Student: Our nanobody covers a patch of helix, strand and loop on a bacterial putative pre-16S rRNA nuclease. Numbering runs sequentially along each chain, with no antibody scheme.

Target: MNILGVDYGKNKIGLAWLQTSLDIILPFGLVIEKTREEQLRKLAKIIKEENIDKIVFGWPITLEDMTENKNTERIKKFAEDLYKLTNKEFEFVDERLTTAEARNMEGDASLDEKSAMLILKTFLDVK

Starting binder: QGQLVESGGGLVQPGGSLRLSCADAGDFSNALANAWYRQAPGKERELVARIFSDGDTNYADFVKGRFTISRDNAKSTLYLQMNSLKPEDTAMYYCARENLLDDGVFSWYWGQGTRVTVSA

Tutor: Every structure here, and every gain, loss or neutral effect, is a computational estimate rather than a measurement. Each trial modifies the incumbent, the best design so far, and is compared with it. Replacements are always in the binder.

Student: The first trial is N58E+L100D. N58 in CDR2 grazes target K84, while L100 in CDR3 rests against target K76, F90 and F92. What is the outcome for complex formation?

Tutor: It is predicted to be disfavoured, so the starting design stays. The variant cannot be placed reliably, but putting a charge against two aromatic rings is a plausible cost.

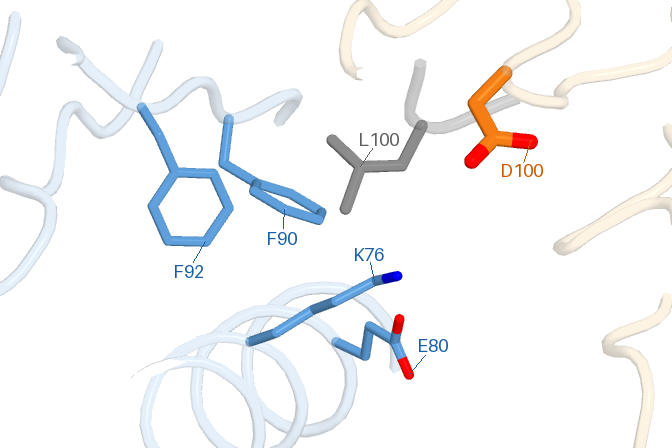
L100D is overlaid on the earlier pose near target K76, E80, F90 and F92, with the old side chain gray, the new one orange and target residues blue. Throughout, dashed lines are the polar contacts of just the one model drawn; a bond that most other predictions lack is treated as absent in the text.

Student: D54 in CDR2 forms a salt bridge with target K84, and L100 lies on those rings. What does D54N+L100E do to the interaction?

Tutor: It is predicted to loosen it, leaving the geometry uncertain. Asparagine lacks the charge for that bridge, and glutamate probably suits the aromatic patch poorly. Either could be responsible.

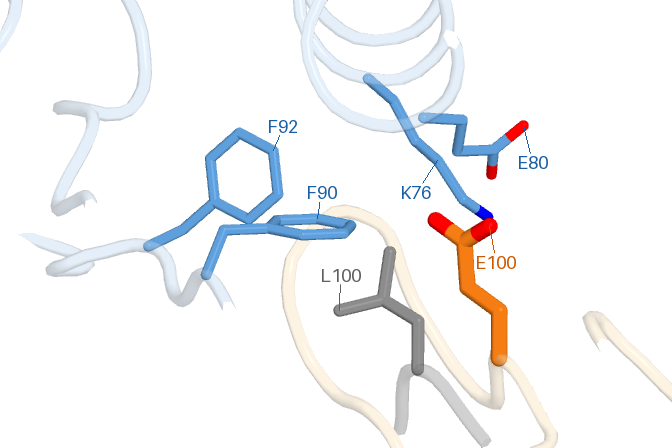
L100E is overlaid on the earlier pose beside target K76, E80, F90 and F92.

Student: R50 in CDR2 lies against target Y83 and hydrogen-bonds to it and N87. D103 in CDR3 brushes target W59 and F92. Does R50S+D103M bind more poorly, as my colleague thinks?

Tutor: Yes, the prediction agrees with your colleague. No dependable arrangement emerges, though serine is probably too short to keep arginine's hydrogen bonds.

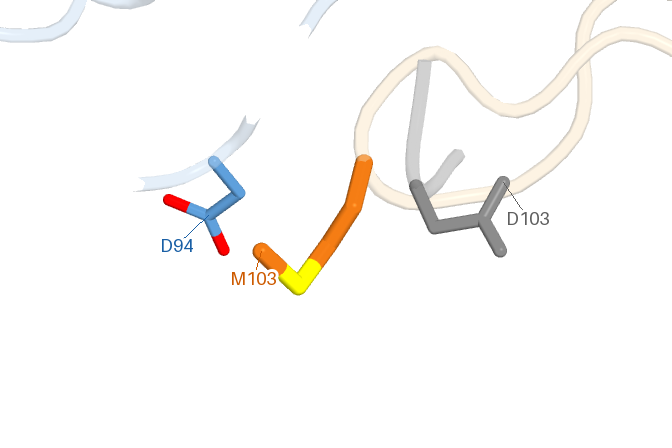
D103M is overlaid on the earlier pose with target D94.

Student: F52 in CDR2 sits against target Y83 and K84, and W108 in CDR3 against target E89. With F52I+W108R, would the complex be more or less stable?

Tutor: Less stable, by prediction, and the new contacts are unclear. Isoleucine may cover Y83 and K84 less well than a flat ring, but the two replacements are not separated here.

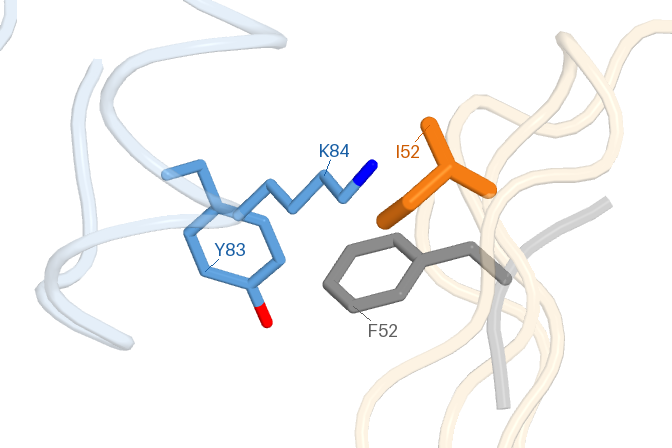
F52I is shown with target Y83 and K84.

Student: F52Q+E98W changes that same ring and CDR3's E98, which hydrogen-bonds to target Y83. Does it affect binding at all?

Tutor: Yes, predicted binding weakens. The placement is unreliable, so I can only infer that losing the ring, or exchanging a hydrogen-bond acceptor for bulky tryptophan, disturbs the fit around Y83.

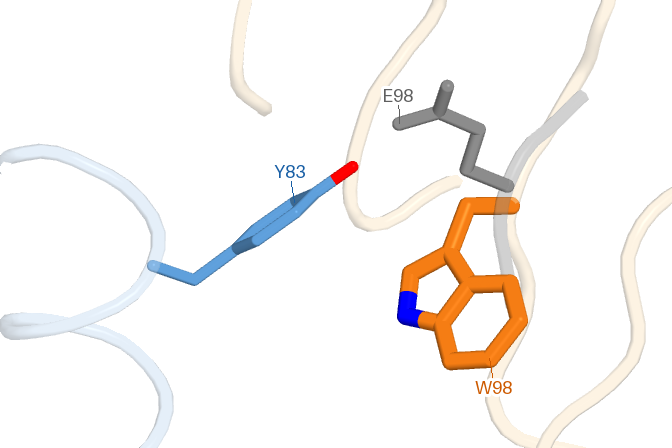
E98W is overlaid on the earlier pose beside target Y83.

Student: G104 in CDR3 shares a backbone hydrogen bond with target F92, and W108 leans on target E89. How does G104R+W108R affect complex formation?

Tutor: It is predicted to be favoured, and this becomes the incumbent. R104 keeps the backbone bond and lays its side chain against target W59 and F92, while R108 forms a salt bridge with E89. Binder D103 gains a bridge to target K76, though binder L100 loses its packing with K76 and F92. Arginine suits both aromatic and acidic partners, so either replacement may help. W108R also appeared with F52I, which makes F52I the likelier cause of that setback.

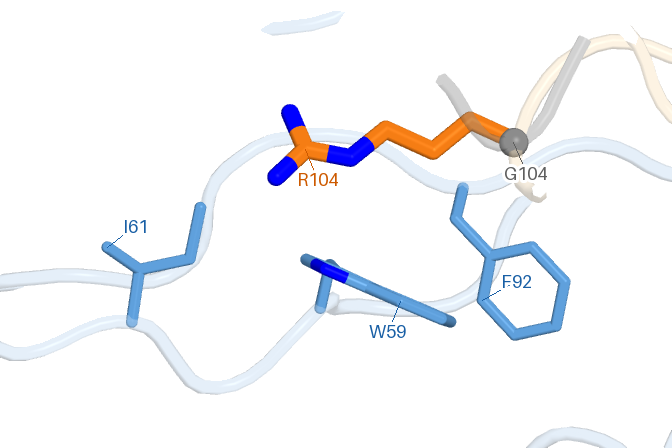
G104R is shown with target W59, I61 and F92.

Student: Binder D54 pairs with target K84, which binder N58 only skims. What does D54Q+N58Q do to the interaction?

Tutor: It is expected to loosen it greatly, with no trustworthy bound structure. Neutral glutamine cannot balance lysine's charge, which may explain the loss.

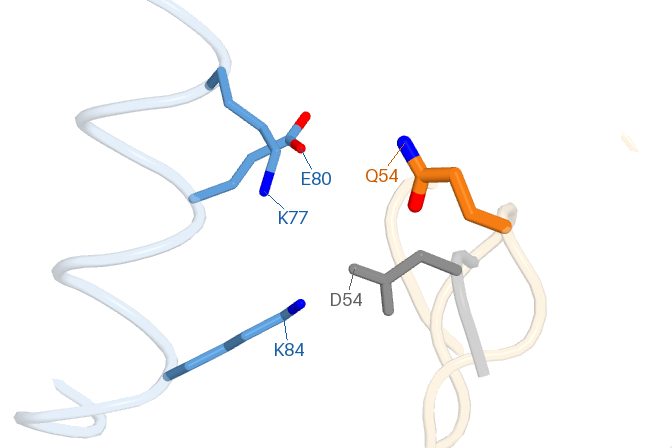
D54Q is shown with target K77, E80 and K84.

Student: D56 in CDR2 also lies against target K84 and forms a salt bridge with it. In CDR3, L101 has no lasting contact and V105 grazes target E91. My colleague expects poorer binding from D56V+L101S+V105R. Do you?

Tutor: No, predicted binding is comparable, and the incumbent stays. None of the new side chains holds a contact, but binder R104 gains a salt bridge with target D94, perhaps offsetting the one lost.

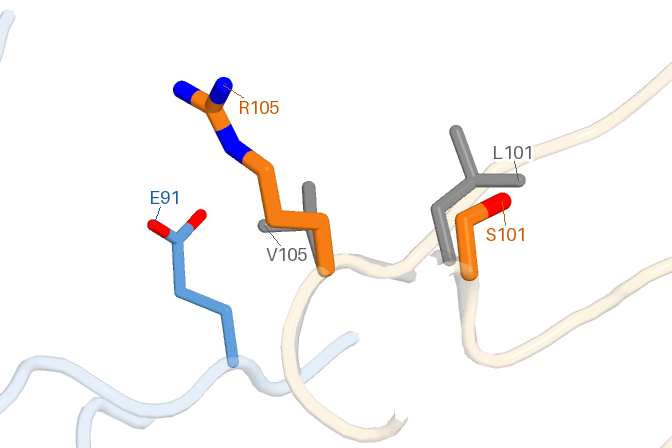
V105R and L101S are shown with target E91.

Student: Binder R50 and E98 both touch and hydrogen-bond to target Y83, R50 also bonds to target N87, and binder D103 pairs with target K76. Would R50Y+E98D+D103E make the complex more or less stable?

Tutor: Far less stable in the prediction, with no clear placement. Both acids keep their charge but change their reach, and tyrosine cannot reproduce arginine's bonding. These polar contacts may need precise geometry.

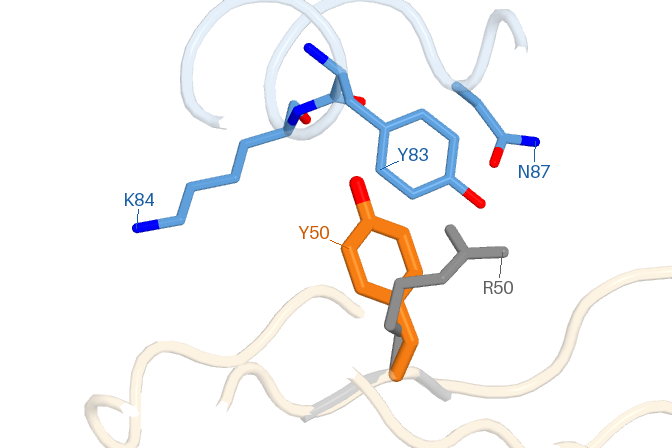
R50Y is overlaid on the earlier pose near target Y83, K84 and N87.

Student: F106 in CDR3 nestles among target Y83, E89 and F90, and binder D54 bridges to target K84. Does D54N+F106H do anything to binding?

Tutor: Yes, it weakens predicted binding sharply. The contacts are unresolved, but losing a charge pair while putting a more polar ring among aromatics could hurt at both sites.

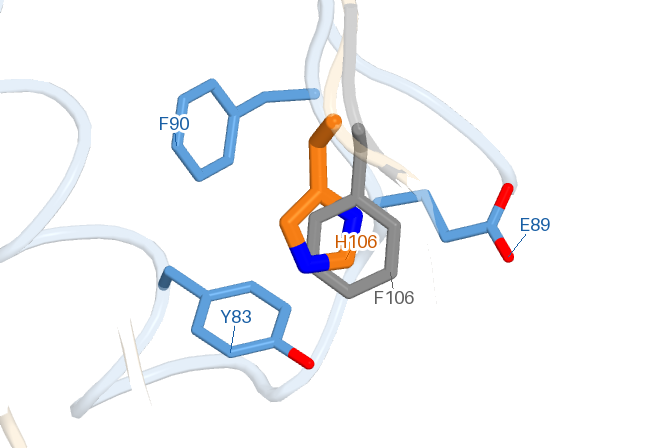
F106H is shown with target Y83, E89 and F90.

Student: F28 in CDR1 has no persistent target contact, and binder V105 just reaches target E91. What is the outcome of F28T+V105R for complex formation?

Tutor: It is predicted to be favoured, and both replacements carry forward. T28 still holds no contact and R105 only grazes E91, although binder L100 settles back against target K76. These contacts do not really explain the gain.

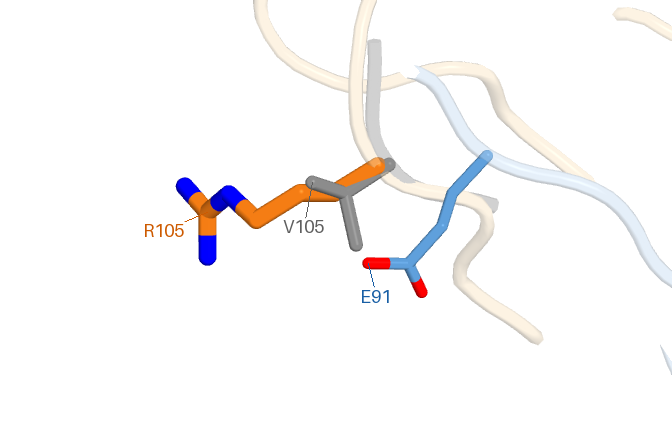
V105R is shown with target E91.

Student: L32 in CDR1 touches target E80, Y83 and F90. Binder F52 covers target Y83 and K84, and binder F106 meets target Y83, E89 and F90. What does L32F+F52L+F106M do to the interaction?

Tutor: Nothing notable is predicted, so the incumbent remains. F32 meets E80, Y83 and K84, L52 keeps only K84, and M106 touches Y83 and F90, adding a backbone hydrogen bond to F90. Binder E98, L100 and R105 gain packing, but both salt bridges to K84 and binder R50's hydrogen bond to Y83 disappear. The gains and losses may cancel.

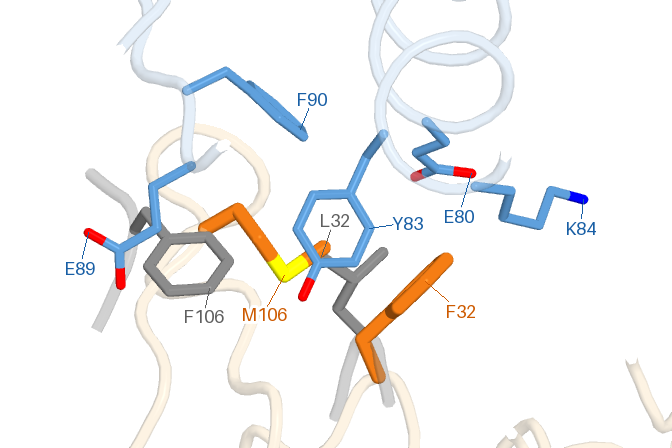
F106M and L32F are shown with target E80, Y83, K84, E89 and F90.

Student: A31 in CDR1 has no regular partner, L32 touches target E80, Y83 and F90, and binder D56 pairs with target K84. Is my colleague correct that A31L+L32I+D56V binds more poorly?

Tutor: No, it is predicted to bind more strongly and becomes the incumbent. L31 makes no lasting contact, and I32 keeps Y83 and F90. V56 rests against K84 without a salt bridge, while binder N58 gains a hydrogen bond to K84's backbone. That bond may help, but no single replacement can take the credit.

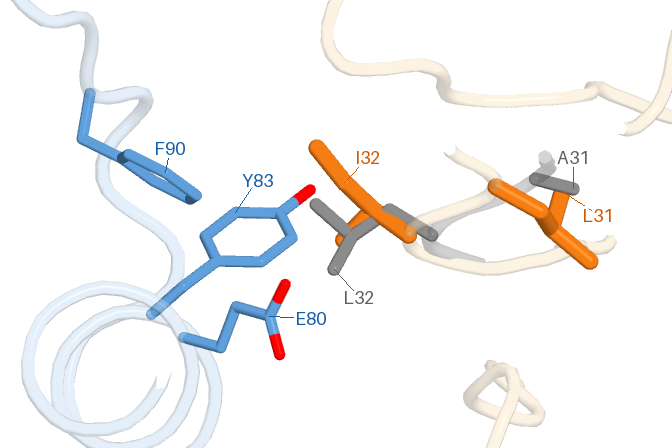
L32I and A31L are shown with target E80, Y83 and F90.

Student: Binder I32 touches target Y83 and F90. Binder R104 lies on target W59 and F92, bonds to F92's backbone and now bridges to target D94. Would I32L+R104G leave the complex more or less stable?

Tutor: Less stable, as computed, so neither is kept. L32 regains target E80, but G104 retains only the backbone bond, and binder D103 loses its contacts with target W59 and K76. This suggests that the arginine side chain matters, without isolating it.

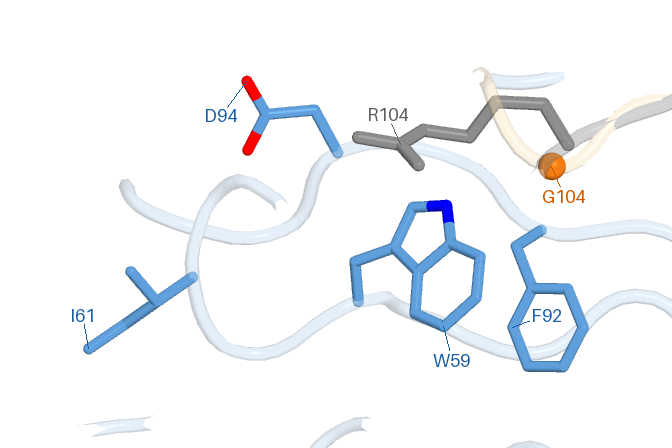
R104G is shown with target W59, I61, F92 and D94.

Student: Binder F52 still covers target Y83 and K84, and binder D54 pairs with that lysine. Does F52Y+D54N change binding at all?

Tutor: Yes, predicted binding is much weaker, and no convincing arrangement emerges. With valine at binder position 56, D54N removes the remaining acidic partner of K84. That is a plausible cause, though tyrosine's hydroxyl could also crowd the site.

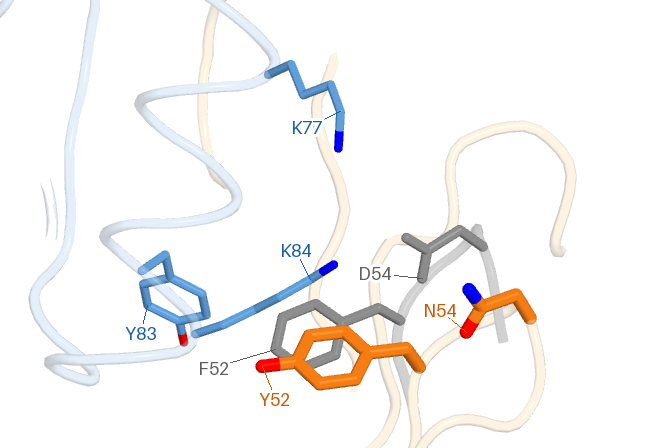
F52Y and D54N are shown with target K77, Y83 and K84.

Student: Which design is best overall?

Tutor: The one carrying F28T+A31L+L32I+D56V+G104R+V105R+W108R. It is predicted to bind far better than the start, with moderate confidence in its interface.

Final binder: QGQLVESGGGLVQPGGSLRLSCADAGDTSNLIANAWYRQAPGKERELVARIFSDGVTNYADFVKGRFTISRDNAKSTLYLQMNSLKPEDTAMYYCARENLLDDRRFSRYWGQGTRVTVSA

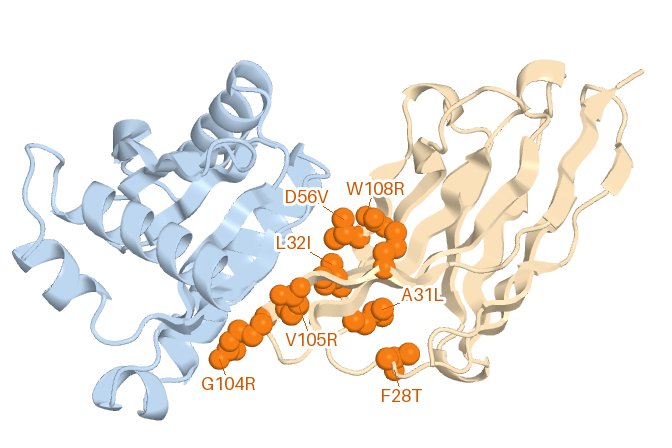
The final complex is shown with the target pale blue, the binder pale orange and side chains that differ from the start as orange spheres.

Student: What does this target want from a binder?

Tutor: The predictions favour nonpolar cover for target Y83, F90 and F92, supplied by binder I32, F52, L100 and F106, with binder R50 and E98 hydrogen-bonding to Y83. Around that core they favour complementary charges: binder D54 for target K84, D103 for K76, R108 for E89 and R104 for D94. R104 also covers target W59 and bonds to F92's backbone, while binder position 56 can do without its acid.

They disfavour variants with an acid at binder position 100, a neutral amide at 54, histidine at 106, or changes at 50 and 98, and no variant replacing F52 comes out ahead. Because every trial combines replacements, these preferences for individual positions remain inferences.